Binder design against the SSB domain of Staphylococcus aureus single-stranded DNA-binding protein 1

Good afternoon. Our target today is the SSB domain of single-stranded DNA-binding protein 1 from Staphylococcus aureus, and our binder is a nanobody.

The target sequence: MLNRVVLVGRLTKDPEYRTTPSGVSVATFTLAVNRTFTNAQGEREADFINCVVFRRQADNVNNYLSKGSLAGVDGRLQSRNYENQEGRRVFVTEVVCDSVQFLE

The starting nanobody: QVQLVESGGGLVQAGGSLRLSCAASGFTDRIAATYWYRQAPGKEREWVAAILKKGDIKRYADSVKGRFTISRDNAKNTVYLQMNSLKPEDTAVYYCNVDVLTASGYVDAYWGQGTQVTVSA

Backbone model:
């Protein structure tokens, strides 16, 4: 079924880089995506979108992006969940990136 | 553009060692990571090892972990693959490969010509 996300925004922090037990490279980052309008106070708010990227592109994200970098993301929304240490089910929605464009 | 030249291949007996070199020239400032791949006759090219510029992170395929070591000499723009305890199944053409950030904000891949490694029983 259709599932496509395209975003341009700035990283809120440096990417986090890790390797899975199976040896797969993973990078995670959050994009601040400005809304196209201002609120009643004249302020332009942002949406903070969690992104994950795998394998070779994770290496590139780790090397090329840092806090404040402008990046483009083309990917898919993915919903997942896990049980935390307190036994509660936590649901996470993130963009799984198919490609990343390094804009700065 | 980036040009890559592999060297250091050859014929070696099982249990022996070789050190491969991947010398990069041209516009090398935008290289993020260097990768080694290998391709045996009749088989698909497979990843062997990687070294990332940021953080000096090193990764290895399970088949070579503990036997191969990747390293970088930034002054020479050269990446090395030290191959120890070589086995006949390591016989292949070894390629280095890099990703380079372009002006358009995308990443392009560049490949070397390859260097032959032959491990005799």
């Amino acid at each position: 079924m259709l599932n496509r996300v395209v975003l341009v925004g700035r990283l809120t922090k440096d990417p986090e880089y890790r390797t899975t037990p199976s040896g797969v490279s993973v990078a995670t980052f959050t994009l601040a995506v400005n809304r196209t309008f201002t609120n009643a106070q004249g302020e332009r708010e942002a949406d903070f979108i969690n992104c994950v990227v795998f394998r070779r592109q994770a290496d590139n994200v780790n090397n090329y992006l840092s806090k404040g970098s402008l990046a483009g993301v083309d990917g898919r929304l993915q919903s997942r969940n896990y049980e935390n240490q307190e036994g509660r089910r936590v649901f996470v929605t993130e963009v799984v990136c198919d490609s990343v464009q390094f804009l700065e | 553009q980036v040009q890559l030249v592999e060297s250091g291949g050859g014929l070696v007996q099982a249990g022996g060692s070789l050190r491969l070199s991947c010398a990069a020239s041209g516009f090398t400032d935008r290289i993020a990571a260097t990768y080694w791949y290998r391709q045996a006759p009749g088989k698909e090219r497979e990843w062997v090892a990687a070294i990332l510029k940021k953080g000096d992170i090193k990764r290895y395929a399970d088949s070579v972990k503990g036997r191969f070591t990747i390293s970088r000499d930034n002054a020479k723009n050269t990446v090395y693959l030290q191959m120890n305890s070589l086995k006949p199944e390591d016989t292949a053409v070894y390629y280095c490969n890099v990703d380079v950030l372009t002006a358009s904000g995308y990443v392009d891949a560049y490949w070397g010509q390859g260097t032959q490694v032959t491990v005799s029983a």

Everything I show, structures and outcomes alike, is computed from a model's view of the interface; nothing here is measured. Residues are numbered sequentially along each chain.

The first mutant carries two substitutions in CDR1 of the binder, A32D and Y35R. Incorporating A32D and Y35R is predicted to reduce affinity, and by a large margin. In the parent, A32 is a small residue against the target's N63 and Y64, and its backbone hydrogen-bonds to Y64. Y35 lies against the target's R56 and hydrogen-bonds to D59. The model finds no placement it trusts for the mutant, so we cannot read new contacts. A plausible reason is that R35 puts a positive charge beside R56, which is also positive. The two changes come together, so neither can be blamed alone. The parent stays.

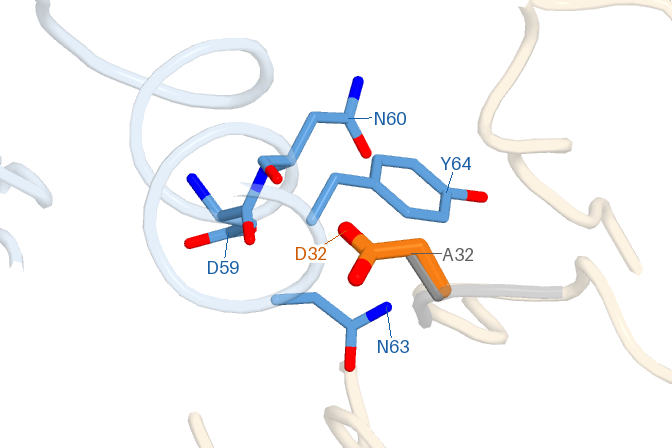
A32D in a close-up, with the old side chain gray, the new one orange and the target's D59, N60, N63 and Y64 blue. Only one of the repeated predictions is pictured each time, with dashes for its possible hydrogen bonds; only those that persist from model to model count as bonds in the text.

Next, A32Y in CDR1 with L52V in CDR2. Binding to the target is what is examined for the A32Y, L52V variant, and the predicted result is a large loss relative to the parent. L52 is a greasy side chain resting on the target's Y17 and D59, and valine is a shorter version of it. At position 32, tyrosine is far bulkier than alanine. Again the model offers no reliable pose. Crowding at 32 may be part of the story, but the pair does not let us separate the effects. We keep the parent.

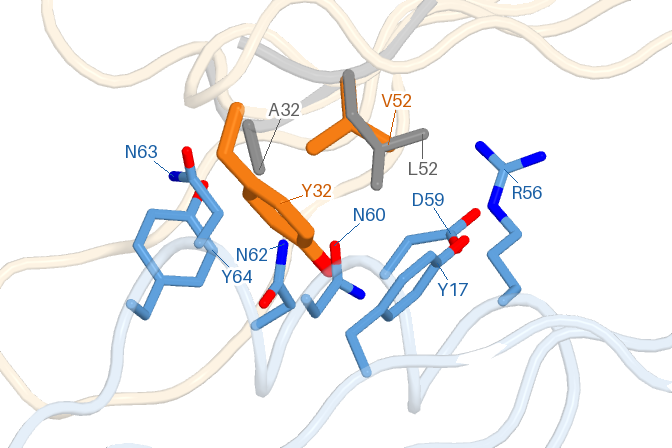
A32Y and L52V in a close-up, with the target's Y17, R56, N63 and Y64 among the residues drawn.

Now to CDR3, with S104W and V107M. The S104W, V107M variant is predicted to bind the target about as well as the parent. In the parent, the backbone of S104 hydrogen-bonds to the target's Q101, and V107 sits against N60 and F102. W104 gives up that hydrogen bond and makes only slight contact with Q101, while the backbone hydrogen bond from L101 to Y64 disappears. M107, longer than valine, keeps its neighbors and also reaches Y64. Perhaps the added contact offsets the lost ones. With no gain, the parent is unchanged.

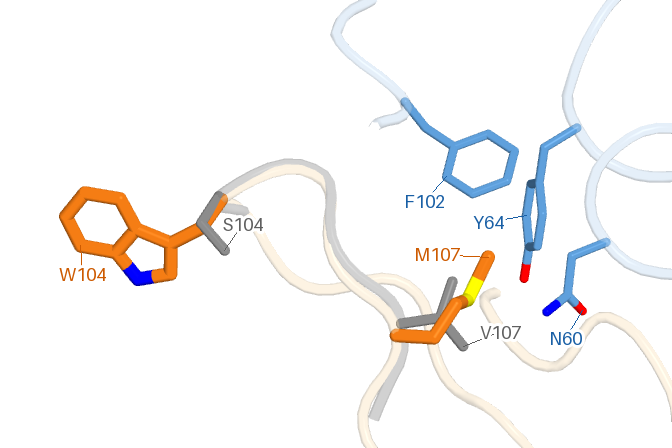
S104W and V107M in a close-up, with the target's N60, Y64 and F102.

The following mutant has A32G in CDR1 and K53R in CDR2. Incorporating A32G and K53R is predicted to boost affinity. G32 no longer has a side chain to rest on N63 and Y64, yet its backbone still hydrogen-bonds to Y64. K53 only grazes N63 in the parent; R53 forms a backbone hydrogen bond to it. Nearby, L52 now also meets N62 and N63, and K54 gains contact with N62. One bond is lost, from D99 to N60. The inference is that a closer fit of CDR2 around N62 and N63 outweighs that loss, though we can't say which substitution brings it about. This mutant becomes the parent.

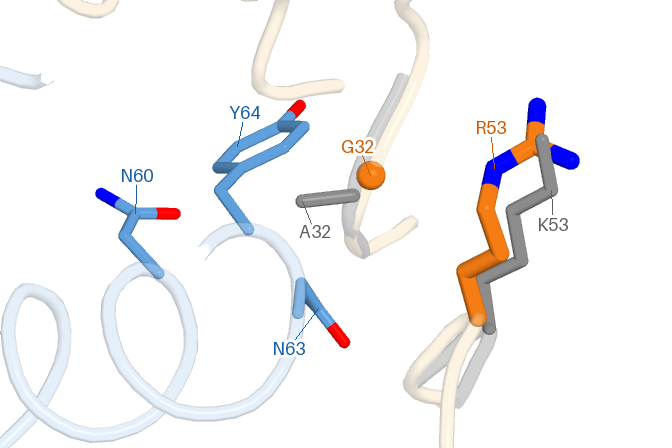
A32G and K53R in a close-up, with the target's N60, N63 and Y64.

On the new parent we test a single substitution late in CDR3, A109E. Binding to the target is what is examined for the A109E variant, and the predicted result is parity with the parent. A109 hardly meets the target's R56, whereas E109 forms a salt bridge with it, negative to positive. At the same time V107 loses its contact with Y64. R56 already has a negative partner in D99, so a second one may add little. The parent carries on without A109E.

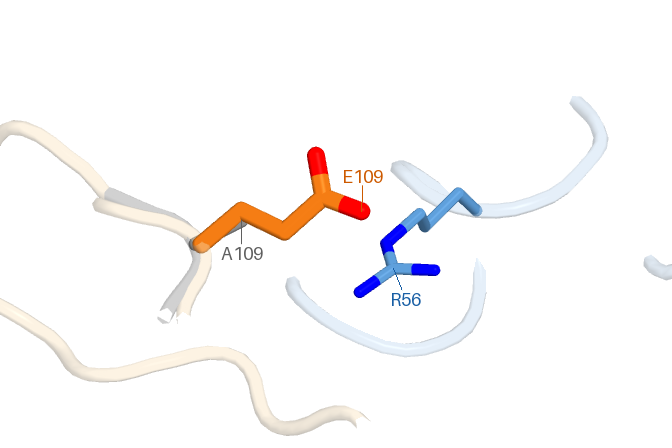
A109E in a close-up, with the target's R56.

Staying in CDR3, we look at Y106W and D108E. The Y106W, D108E variant is predicted to bind the target better. Y106 rests on Q101 in the parent, and W106 covers both Q101 and V100. Position 108 has no steady contact with the target before or after, and its negative charge is kept. The larger aromatic surface of tryptophan is the likely source of the gain, although the two substitutions are never tried apart. Both go into the parent.

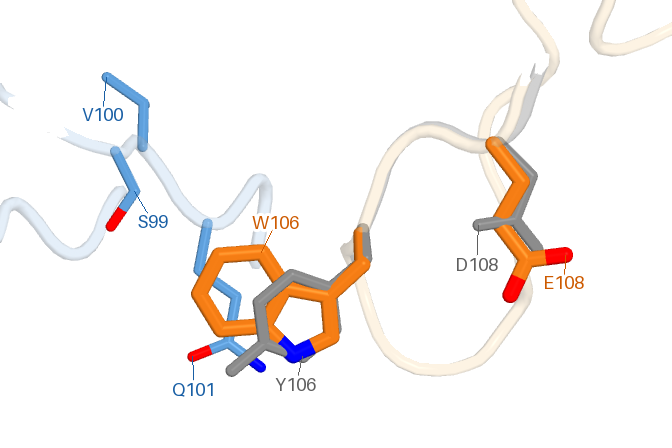
Y106W and D108E in a close-up, with the target's S99, V100 and Q101.

Here is another CDR3 pair, D99N and G105N. Incorporating D99N and G105N is predicted to reduce affinity. D99 holds the target's R56 by a salt bridge. N99 has no charge, so it can only hydrogen-bond to R56, though it adds a hydrogen bond to N60. G105 pairs backbone to backbone with F102; N105 loses this and leans on E104 instead. The backbone hydrogen bonds from R53 to N63 and from S104 to Q101 go too, as does the contact between W106 and V100. Losing the charge at 99 probably hurts, but the damage is too widespread to assign. The parent stands.

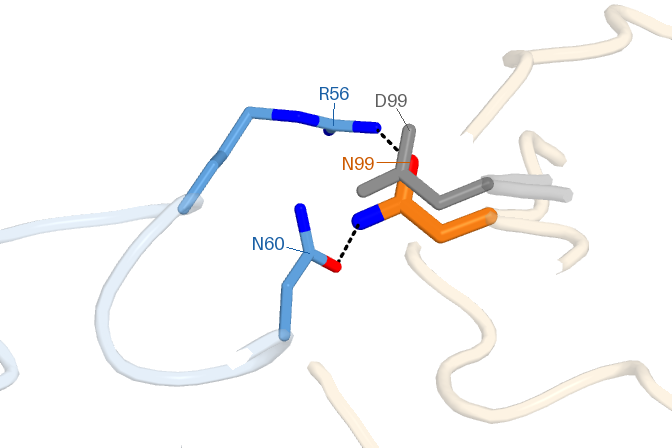
D99N in a close-up, with the target's R56 and N60.

We return to CDR1 and CDR2 with Y35W and K54Q. Binding to the target is what is examined for the Y35W, K54Q variant, and the predicted result is a large loss relative to the parent. K54 is busy in the parent: its side chain hydrogen-bonds to the backbone of the target's N62 and L65, its own backbone bonds to N62 and N63, and it lies against both asparagines. Glutamine is shorter and uncharged. Tryptophan at 35 is aromatic but bulkier than tyrosine, and has no hydroxyl. The model gives no dependable pose, so these are possible reasons, not observed ones. The parent is retained.

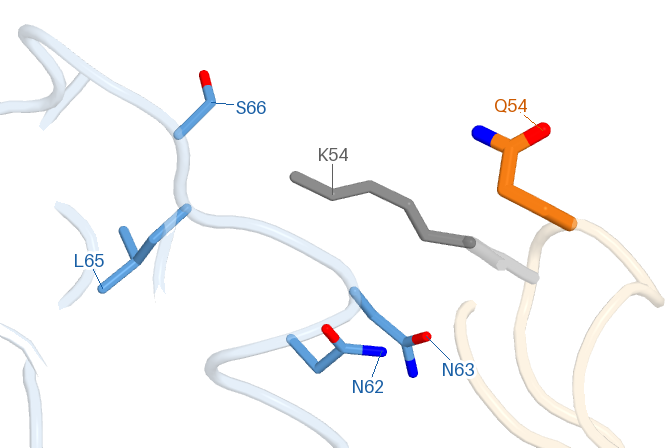
K54Q in a close-up, with the target's N62, N63, L65 and S66.

A single substitution in CDR1 comes next, A33S. The A33S variant is predicted to bind the target better. A33 has only marginal contact with N63, while S33 hydrogen-bonds to it. R53 also settles against N63 and Y64. In exchange, L52 loses N63, and K54 loses its backbone bond and its packing to N62. A small polar side chain facing a polar asparagine is a sensible match, and here the substitution stands alone, so the predicted gain belongs to it. A33S joins the parent.

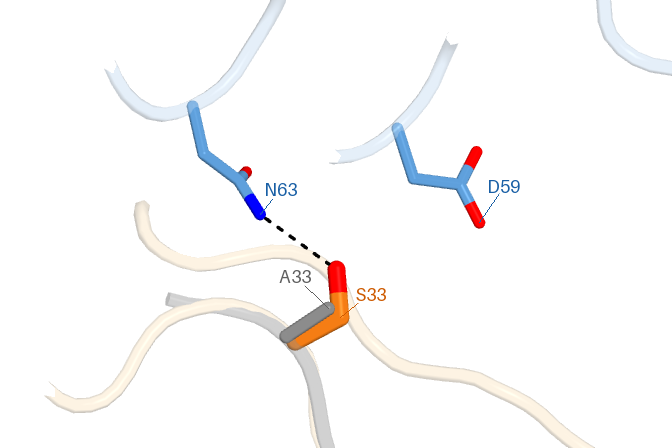
A33S in a close-up, with the target's D59 and N63.

Now Y35F in CDR1 with D99Y in CDR3. Incorporating Y35F and D99Y is predicted to reduce affinity, again by a large margin. Phenylalanine keeps the ring of Y35 but drops the hydroxyl, and with it the means to hydrogen-bond to D59. Tyrosine at 99 removes the negative charge that pairs with R56. No trustworthy pose emerges, so the loss of these two polar links remains an inference. The parent is as before.

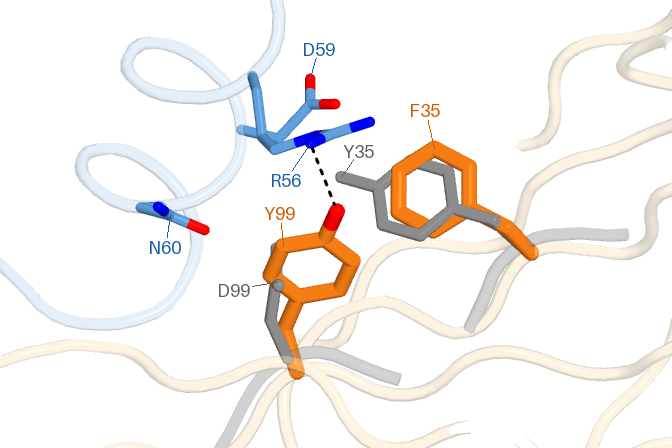
Y35F and D99Y in a close-up, with the target's R56, D59 and N60.

Then L52F in CDR2 with V98W in CDR3. Binding to the target is what is examined for the L52F, V98W variant, and the predicted result is a loss relative to the parent. F52 keeps the contacts with Y17, D59 and N62, and adds N63. V98 merely brushes R56, and W98 has no steady contact at all. The telling change is at R59, which gives up its salt bridge with D59 and its hydrogen bond to Y17 for one to the backbone of G23. The larger side chains may disturb R59, and a lost charge pair would be costly. The parent remains.

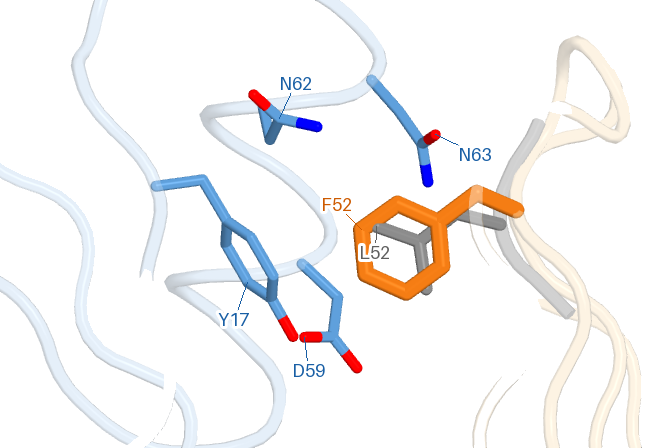
L52F in a close-up, with the target's Y17, D59, N62 and N63.

Next, position 35 by itself, with Y35E. The Y35E variant is predicted to bind the target worse. The contact with R56 and the hydrogen bond to D59 both go, and E35 now sits near D59, negative beside negative. R59 loses its hydrogen bond to Y17, and L101 its backbone bond to Y64. Repulsion between like charges is the natural suspect. We hold on to the parent.

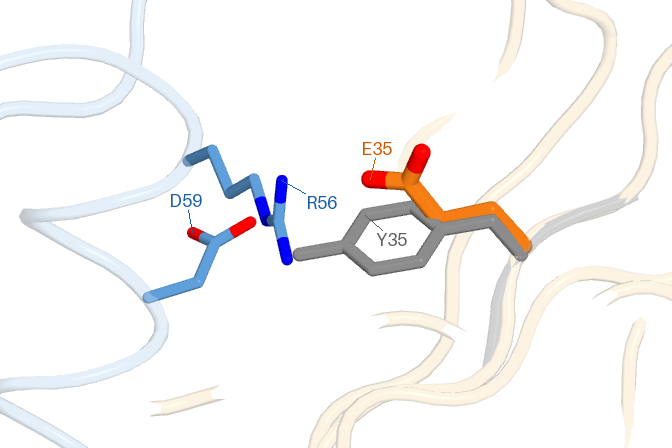
Y35E in a close-up, with the target's R56 and D59.

At the same position, also alone, we try Y35N. Incorporating Y35N is predicted to reduce affinity. Asparagine is polar and uncharged, so repulsion isn't the issue here. It is much smaller than tyrosine, though, has no ring, and hardly reaches R56; the hydrogen bond to D59 is gone. Lost size and aromatic surface fit the result. Y35 stays in the parent.

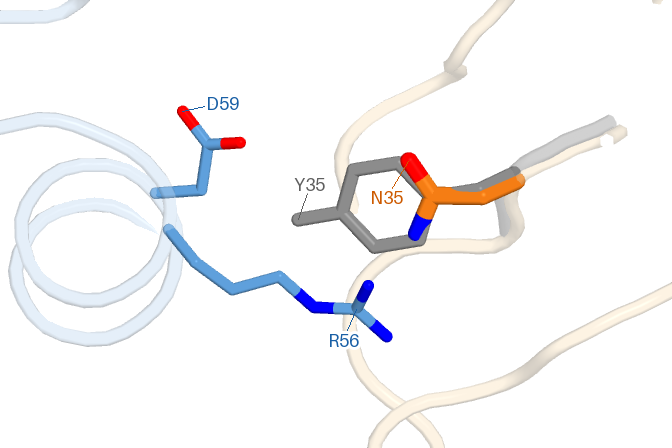
Y35N in a close-up, with the target's R56 and D59.

The next mutant pairs S33G in CDR1 with L101W in CDR3. Binding to the target is what is examined for the S33G, L101W variant, and the predicted result is a large loss relative to the parent. G33 has no hydroxyl, so the hydrogen bond to N63 disappears. W101, however, keeps the contacts of L101 with Y64 and F102, and adds E104 and a hydrogen bond to the backbone of F102. Losing the serine may explain some of the drop, but the contacts do not account for its size. The parent is untouched.

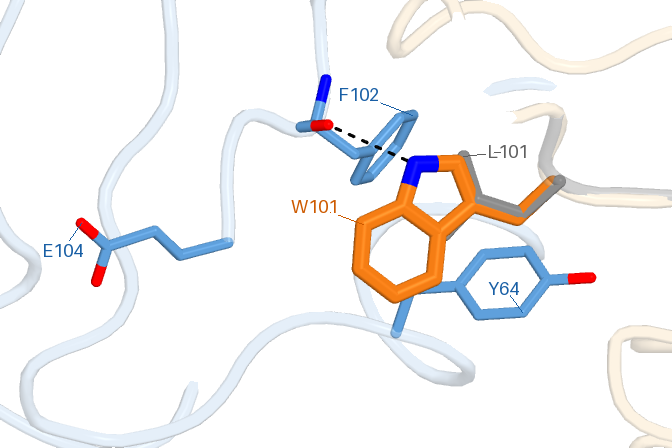
L101W in a close-up, with the target's Y64, F102 and E104.

We turn to R53Y in CDR2 with D99P in CDR3. The R53Y, D99P variant is predicted to bind the target much worse. R53 contacts N63 and Y64 and makes a backbone hydrogen bond to N63; Y53 keeps little of this. P99 cannot form the salt bridge with R56. The whole pose shifts, and L101 loses its backbone bond to Y64. Removing the charge at 99 is a likely contributor, but the two effects are not separated. The parent is kept.

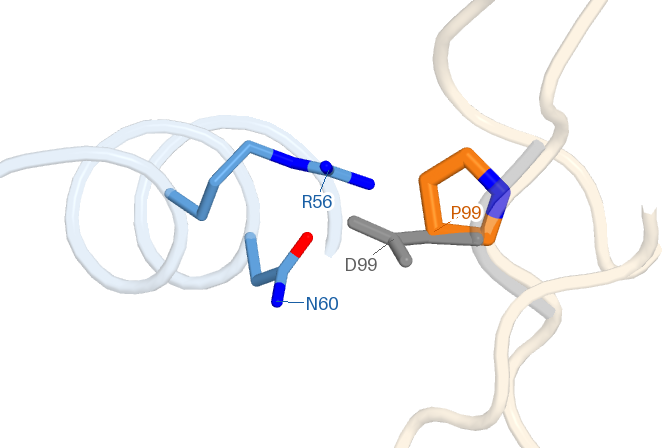
D99P in a close-up, with the target's R56 and N60.

And now Y35F in CDR1 with L101M in CDR3. Incorporating Y35F and L101M is predicted to reduce affinity. M101 keeps every contact L101 has with Y64 and F102. F35 still rests on R56, but its hydrogen bond to D59 is gone. That points to the missing hydroxyl, without proving it, since the substitutions come as a pair. The parent holds.

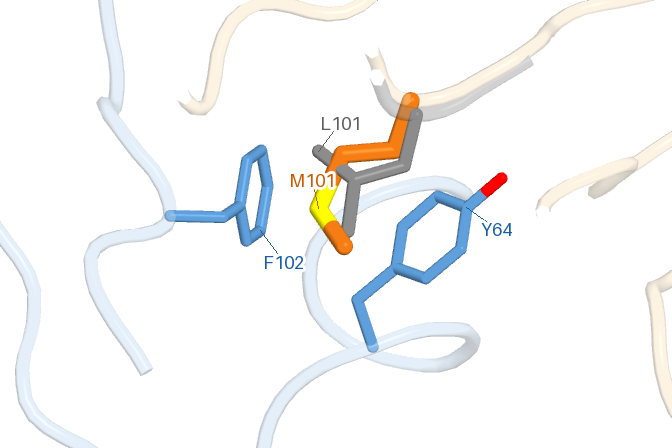
L101M in a close-up, with the target's Y64 and F102.

That was the last mutant, so the parent we now hold is the best design overall. It carries A32G, A33S, K53R, Y106W and D108E, and is predicted to bind far better than the starting nanobody.

The final nanobody: QVQLVESGGGLVQAGGSLRLSCAASGFTDRIGSTYWYRQAPGKEREWVAAILRKGDIKRYADSVKGRFTISRDNAKNTVYLQMNSLKPEDTAVYYCNVDVLTASGWVEAYWGQGTQVTVSA

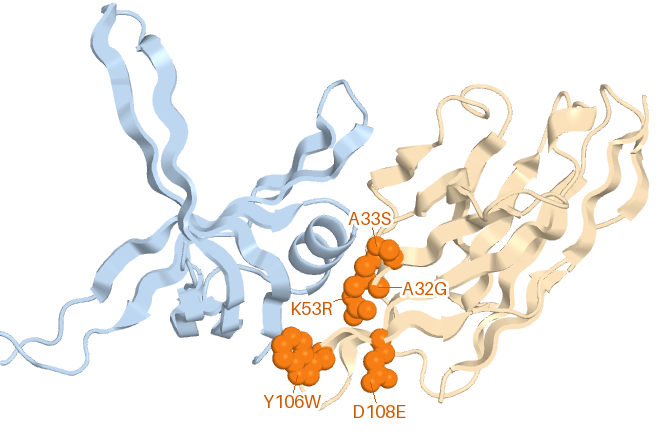
The whole final complex, with the target pale blue, the binder pale orange and the side chains that differ from the start as orange spheres.

So what does this target want from a binder? The predictions favor a tyrosine at 35, whose ring meets R56 and whose hydroxyl reaches D59; no replacement tried there holds up, alone or in a pair. They favor a negative charge at 99 to pair with R56, though every change at 99 came with a partner. A second acid near R56, at 109, brings no predicted benefit.

Around N63, a small polar residue suits position 33, with serine the clearest single gain. Position 32 seems to want something very small, and 53 an arginine, but both lessons rest on paired substitutions. The lysine at 54 is well used and probably best left alone. Leucine at 52 serves well against Y17 and D59, and any change there should leave the salt bridge between R59 and D59 intact.

Along the strand from V100 to F102, a broad aromatic at 106 looks favorable, and the glycine at 105 pairs well through its backbone. Above all, the predictions advise against placing a negative charge next to D59, giving up the one that faces R56, or assuming that a bigger side chain with more contacts will bind better.